# Shaping a minibinder for a peroxide resistance regulator

The target is the organic hydroperoxide resistance transcriptional regulator from Clostridia, or possibly one domain of it.

Target sequence: MTTLYLNEISDNLYLLLLSLNRHIFNPTVLTKKFNVPHSHIKVLFYLIHHGPISISKMAKELCISKPNMTPVIDKLVEEGLVTRDYDPTDRRVILIQTTPKALEFLKETQDYVKEIIKEKLSSLNDEDINTLSTSLESLLSVIKKF

Starting binder, a 70-residue miniprotein: SKEYYQGIKRAGTEAYDNAMDAVSEARAEAGDDEEELKRLDEQAQQFFLLYVLFNAALVSIPEYRKYLQQ

Here is the predicted structure of the unmutated complex.
């Protein structure tokens, strides 16, 4: 009995994930285009997670040559996502760090997904909204125990 | 712990890298099949969006943000 219920719950959670992905991450729904090269996004998120760092140290940690890293940094500076500043303790060293615009980019992307979700919800009547709200509260309270 | 979040960050980055490598390989195999190339570009956009959301969620965790300020 318990094993049967676990199989059913597992199947239903899997189907829920597929349904959400189909309705949210479907190309016809995702009309906003993001044309950021893979290497640029990796460098940007490295800086978000590690704070100010020199190009030499970052290149070593990302296993990217300095000649390949420099154009990526130049583009990110041009877009206002990172800055170059002298290290206040050693002016021979230039540190790269993110700007507030980098965090705004993350928030804008998150807000975009939330707007898609709100548009999907707008087609539901009040009864379905209430059902969804209570079901989500119950589901999330259980998932926190994982 | 700091190691716990670093592990999560590393796992998410590796998943994204692997997904984009798979797209790159599929693009090379598609040749000049424009319909397949378009589908692969859309898939790459989905992976990119998921990666951005993953990072946004991670940096929003108060305990993780504390470790970033060290």
């Amino acid at each position: 009995m318990t094993t049967l219920y676990l199989n059913e719950i597992s199947d239903n959670l899997y189907l829920l994930l597929l349904s959400l992905n189909r309705h949210i991450f479907n190309p016809t729904v995702l009309t906003k285009k993001f044309n950021v090269p893979h290497s640029h996004i990796k460098v940007l998120f490295y800086l978000i997670h590690h704070g100010p760092i020199s190009i030499s140290k970052m290149a070593k940690e990302l296993c990217i040559s300095k000649p390949n890293m420099t154009p990526v940094i130049d583009k990110l500076v041009e877009e206002g996502l990172v800055t170059r500043d002298y290290d206040p303790t050693d002016r021979r060293v230039i540190l790269i760090q993110t700007t507030p615009k980098a965090l705004e980019f993350l928030k804008e992307t998150q807000d975009y997904v939330k707007e898609i979700i709100k548009e999907k919800l707008s087609s539901l009547n009040d009864e379905d909204i209430n059902t969804l709200s209570t079901s989500l509260e119950s589901l999330l309270s259980v998932i926190k125990k994982f | 712990s700091k190691e716990y979040y670093q592990g999560i960050k590393r796992a998410g980055t590796e998943a994204y890298d692997n997904a984009m490598d798979a797209v790159s390989e599929a693009r090379a195999e598609a040749g000049d099949d424009e319909e397949e190339l378009k589908r692969l570009d859309e898939q790459a956009q989905q992976f990119f969006l998921l990666y951005v959301l993953f990072n946004a969620a991670l940096v929003s965790i108060p305990e993780y943000r504390k470790y970033l300020q060290q």

The mostly helical site includes target F25, F34, F45 and F105 and the polar H38, K42, H49 and H50. All structures and binding effects here are computed, not measured. Each mutant carries substitutions in the template, the best binder so far.

## Around target H38 and K42

Problem: Is D17Y+L53Q predicted to harm or help the complex?

Solution: Harm it. In the template, helix 1's D17 hydrogen-bonds to target H38 and salt-bridges to K42, while helix 2's L53 touches target F25, T109, Q110 and V113. The mutant cannot be placed reliably, but losing aspartate's charge is a plausible cost.

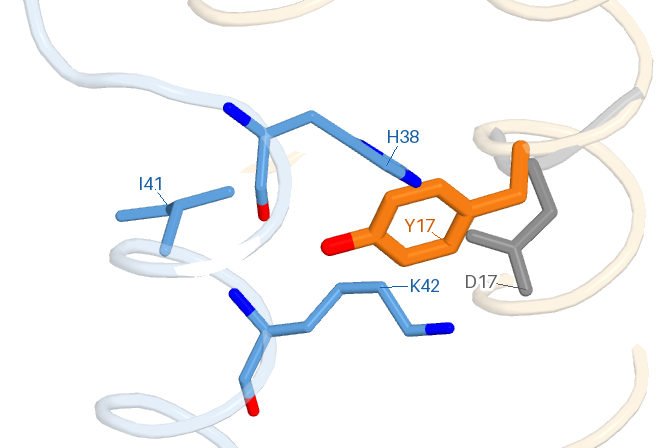
D17Y near target H38, I41 and K42, with the old side chain gray, the new orange and the target blue. Each close-up shows one of several predicted models, with close polar atoms joined by dashes; only those that persist from model to model count as bonds in the text.

Problem: Would ordering D17A+Y51E give me a better predicted binder?

Solution: No, a worse one, with an uncertain pose. Alanine cannot pair with target K42, and glutamate puts a charge where helix 2's Y51 lies against target I41 and F45. Either could be responsible.

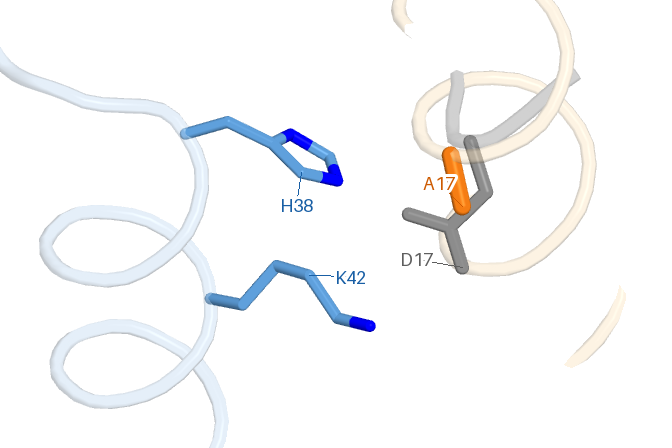
D17A near target H38 and K42.

## Target H49 and the nonpolar surface

Problem: By your best estimate, does L58W+Y64K strengthen, weaken or preserve binding?

Solution: Weakens it, by this estimate. Binder L58 and helix 3's Y64 both rest on target H49, Y64 also hydrogen-bonding to it. No dependable pose emerges; tryptophan may crowd the histidine, and lysine lacks tyrosine's ring.

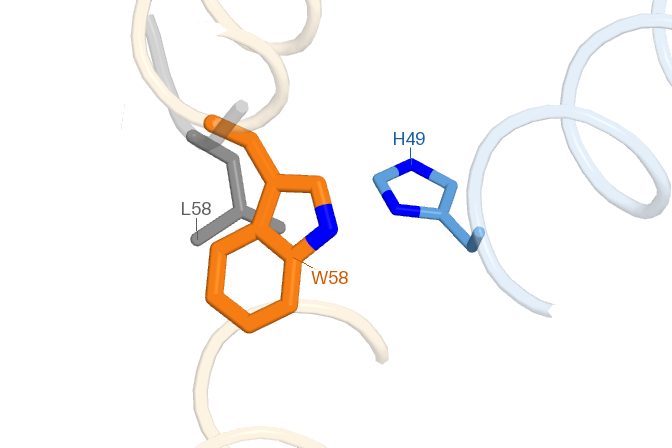
L58W near target H49.

Problem: Is L49F+L53I+N55Y tolerated without loss of predicted affinity?

Solution: No, predicted affinity drops and the pose is unclear. On helix 2, L49 fits among target F25, L30, F34 and V113, near binder L53. N55 touches target F45 and hydrogen-bonds to H49. Two added rings may overfill these spaces.

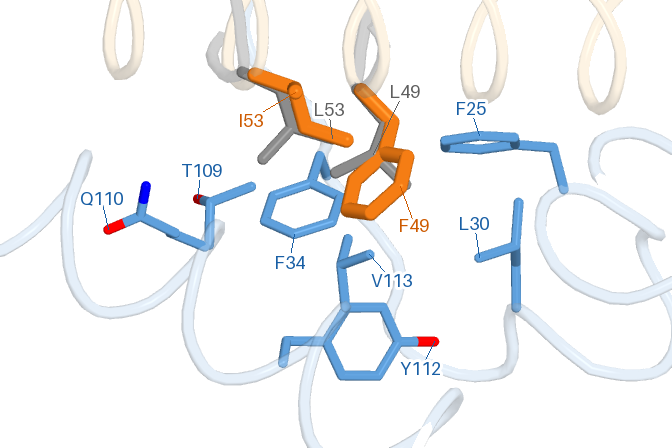
L49F+L53I near target F25, L30, F34, T109 and V113.

Problem: Claim: D17F+Q46F+F48Y is a better predicted binder than the template. Agree or disagree?

Solution: Disagree; it is predicted to bind worse, with no trustworthy pose. Phenylalanine side chains can supply neither binder D17's salt bridge nor a hydrogen bond like Q46's to the backbone of target F25. F48Y adds a hydroxyl near nonpolar target F34, V36, I41 and F105.

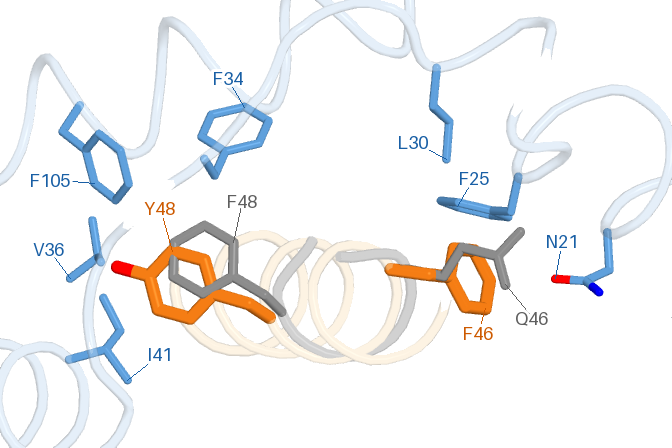
Q46F+F48Y near target F25, F34, V36, I41 and F105.

Problem: In the model, does Y16T+A56S tighten or loosen the complex?

Solution: It loosens the modelled complex, leaving placement doubtful. Threonine probably lacks binder Y16's reach to target H38 and I41, and serine adds polarity where binder A56 meets target L106.

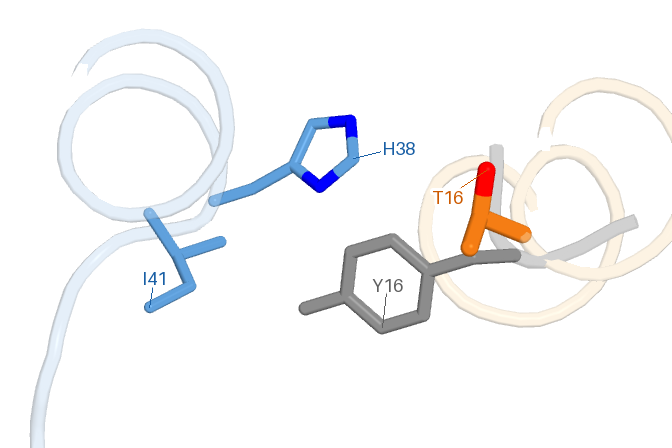
Y16T near target H38 and I41.

Problem: Is L58F+L68M expected to be harmful or helpful?

Solution: Harmful. Both binder leucines lean on target H49, and both replacements remain hydrophobic. Without a reliable pose, the contacts do not explain the loss.

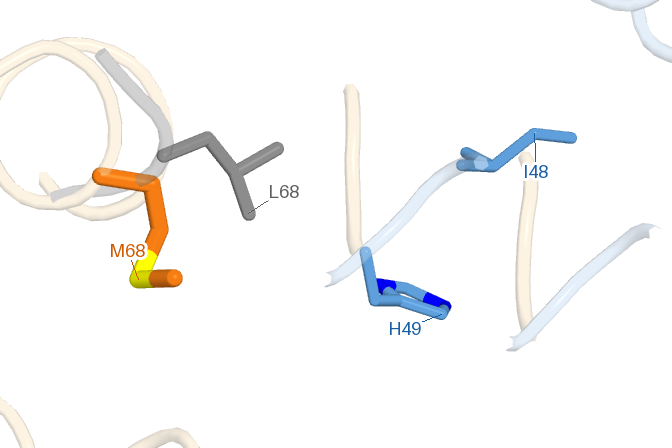
L68M near target I48 and H49.

## Between target F34, F45 and F105

Problem: Would ordering M20I+A44E+V52I give me a better predicted binder?

Solution: Yes, a better one, and it becomes the template. On helix 2, I52 keeps valine's contacts with target F45, F105 and T109 and also reaches F34, suggesting that its extra carbon fills spare room. Binder E44 and F48 now touch target H38, while I20 and Y16 lose their packing there. No substitution can be credited alone.

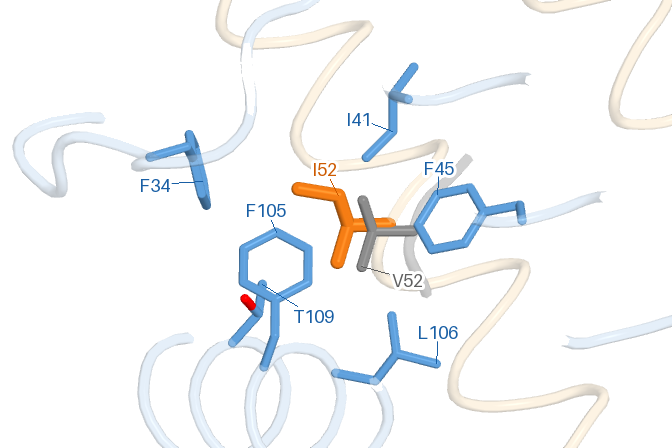
V52I near target F34, F45, F105 and T109.

Problem: By your best estimate, does E42Y+I52R+A56P strengthen, weaken or preserve binding?

Solution: Greatly weakens it, by this estimate, with no credible pose. Arginine brings charge into binder I52's aromatic pocket, and proline may distort helix 2 beside target L106. The effect of replacing binder E42, initially against target P27, is unclear.

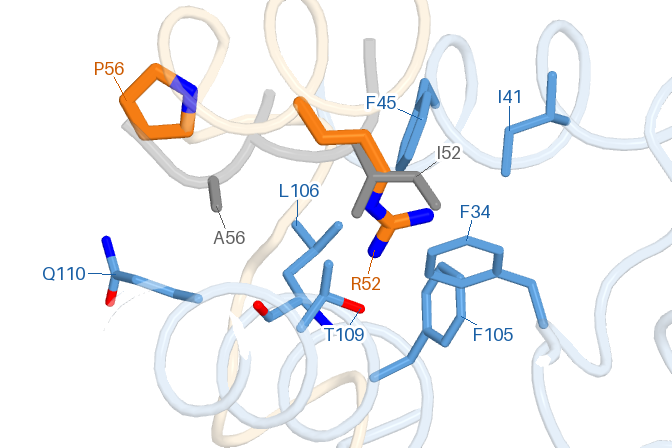
I52R+A56P near target F34, F45, F105, L106 and T109.

Problem: Is L49F+I52L tolerated without loss of predicted affinity?

Solution: No, predicted affinity falls sharply and the pose is unresolved. Binder L49 and I52 both touch target F34. Enlarging one and moving the other's branch preserves hydrophobicity, so shape probably matters here.

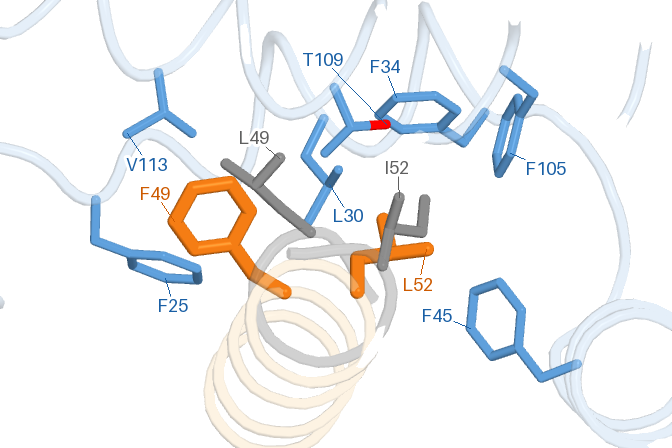
L49F+I52L near target F25, F34, F45, F105 and V113.

## The rim at target H49 and H50

Problem: Claim: K9F+R10D is a better predicted binder than the template. Agree or disagree?

Solution: Agree; it is predicted to bind far better and becomes the template. On helix 1, K9 touches only target H49 and H50, whereas F9 also reaches F45 and Y46, plausibly suiting this cluster of rings. D10 hydrogen-bonds to target H50, where R10 has no lasting contact. Binder Q6 and Y16 gain hydrogen bonds to the target's H49 backbone and H38, respectively, though some packing elsewhere is lost. The substitutions' separate shares are unknown.

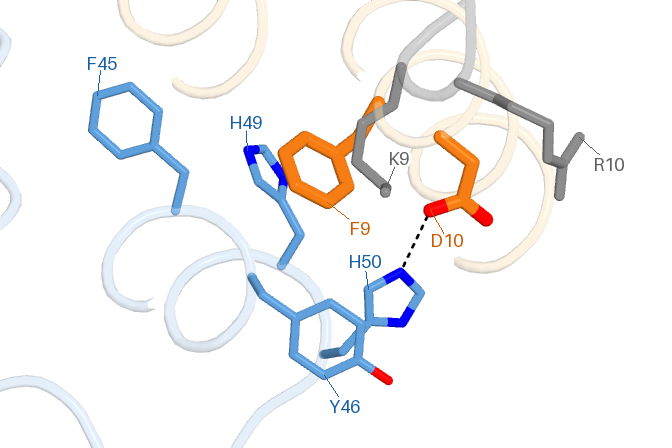
K9F+R10D near target F45, Y46, H49 and H50.

Problem: In the model, does Q6L+L53Q tighten or loosen the complex?

Solution: Neither; modelled binding is about unchanged, and the template stays. Binder L6 gives up the backbone hydrogen bond but lies against target H49 and H50. Binder Q53 keeps target V113, adds F25 and hydrogen-bonds to T109, perhaps offsetting packing lost nearby. This hints that D17Y was the greater burden in D17Y+L53Q, though the templates differ.

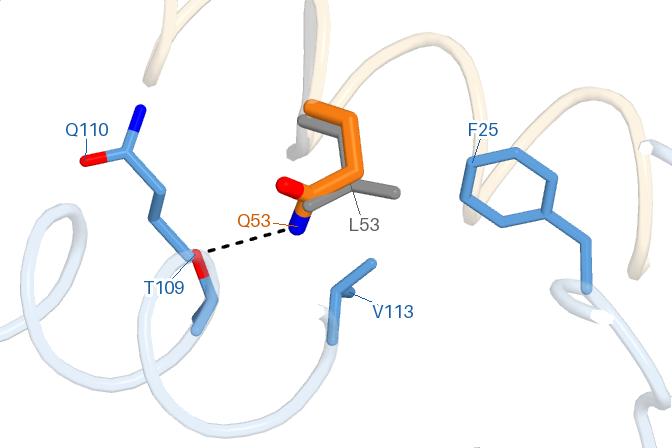
L53Q near target F25, T109, Q110 and V113.

Problem: Is Q6H+L49V predicted to be harmful or helpful?

Solution: Harmful. Binder H6 retains glutamine's hydrogen bond, so suspicion falls on the shorter V49, which keeps target F34 and gains L30 but loses F25 and V113.

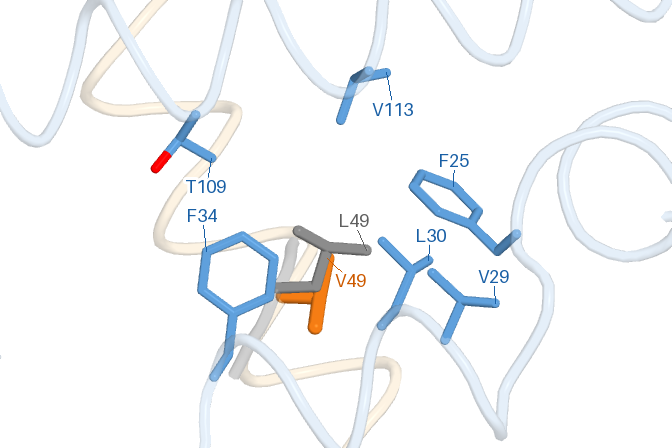
L49V near target F25, L30, F34 and V113.

## Along binder helix 2

Problem: Would ordering L50H+N55Q give me a better predicted binder?

Solution: No, a worse one. The new binder histidine still touches target F25 and adds a hydrogen bond to N21, while Q55 keeps asparagine's partners, target F45, H49 and L106. These local contacts do not explain the decline; binder D10 losing target H50 and V59 losing L106 might.

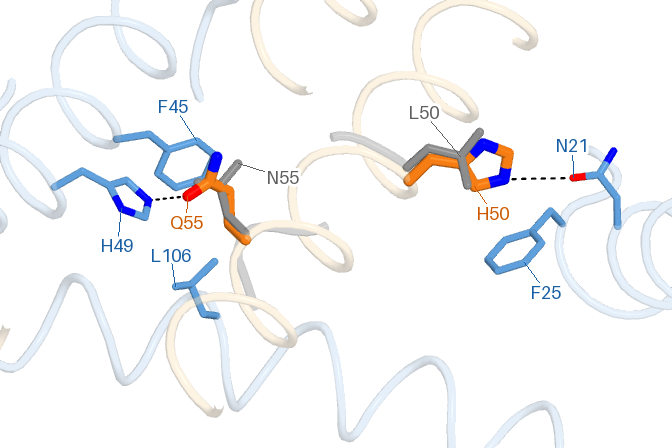
L50H+N55Q near target N21, F25, F45, H49 and L106.

Problem: By your best estimate, does F48A+Y51R strengthen, weaken or preserve binding?

Solution: Roughly preserves it, by this estimate, so the template stays. Binder A48 only grazes target F34, H38 and I41, which phenylalanine covers. R51 keeps target F45 and adds I41, so its long side chain may compensate.

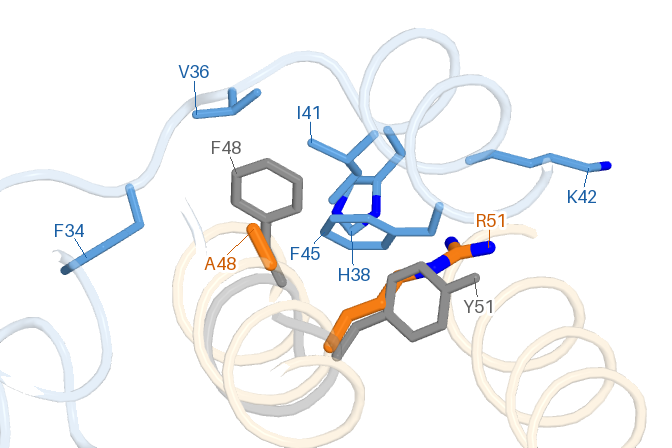
F48A+Y51R near target F34, H38, I41 and F45.

Problem: Is D10Y+F48D+L53M tolerated without loss of predicted affinity?

Solution: No, predicted affinity declines. Binder Y10 still hydrogen-bonds to target H50, and M53 adds target Q110. Binder D48 hydrogen-bonds to target H38 but abandons F34 and I41, and V59 loses target L103 and L106. Since F48A+Y51R is tolerated, charge beside a nonpolar patch may matter more than the missing ring.

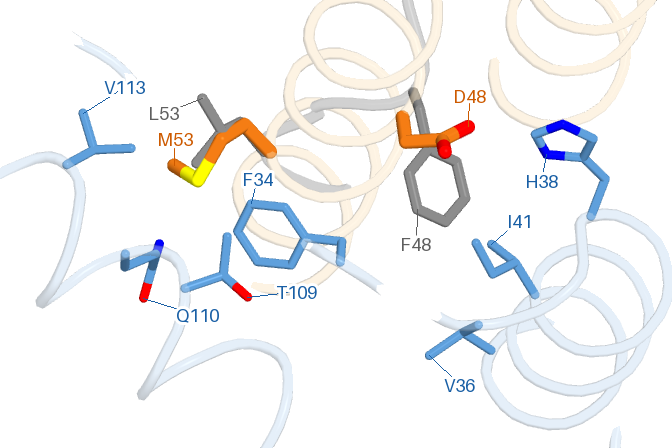
F48D+L53M near target F34, H38, I41, T109 and Q110.

## The whole interface

The best design carries K9F+R10D+M20I+A44E+V52I and is predicted to bind far better than the start, in a confidently modelled pose.

Final sequence: SKEYYQGIFDAGTEAYDNAIDAVSEARAEAGDDEEELKRLDEQEQQFFLLYILFNAALVSIPEYRKYLQQ

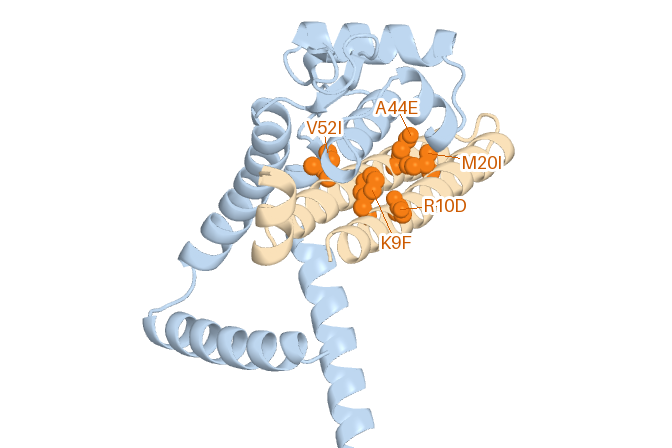
The final complex, with the target pale blue, the binder pale orange and the substituted side chains as orange spheres.

The predictions favor a closely fitted hydrophobic helix 2, with leucine at binder position 49 against target F25, F34 and V113, and isoleucine at 52 among target F34, F45, F105 and T109. On helix 1, they favor an aromatic residue at 9 and aspartate at 10 facing the target's H49 and H50 rim. They also support keeping binder Y16 by target H38, D17 by K42, and N55, L58 and Y64 around H49.

Binder positions 6, 48, 51 and 53 accept some change in the pairs tried. The predictions disfavor resizing L49, removing D17's charge, acids at 48 or 51, arginine at 52 and proline at 56. Because every mutant combines substitutions, these preferences remain inferences.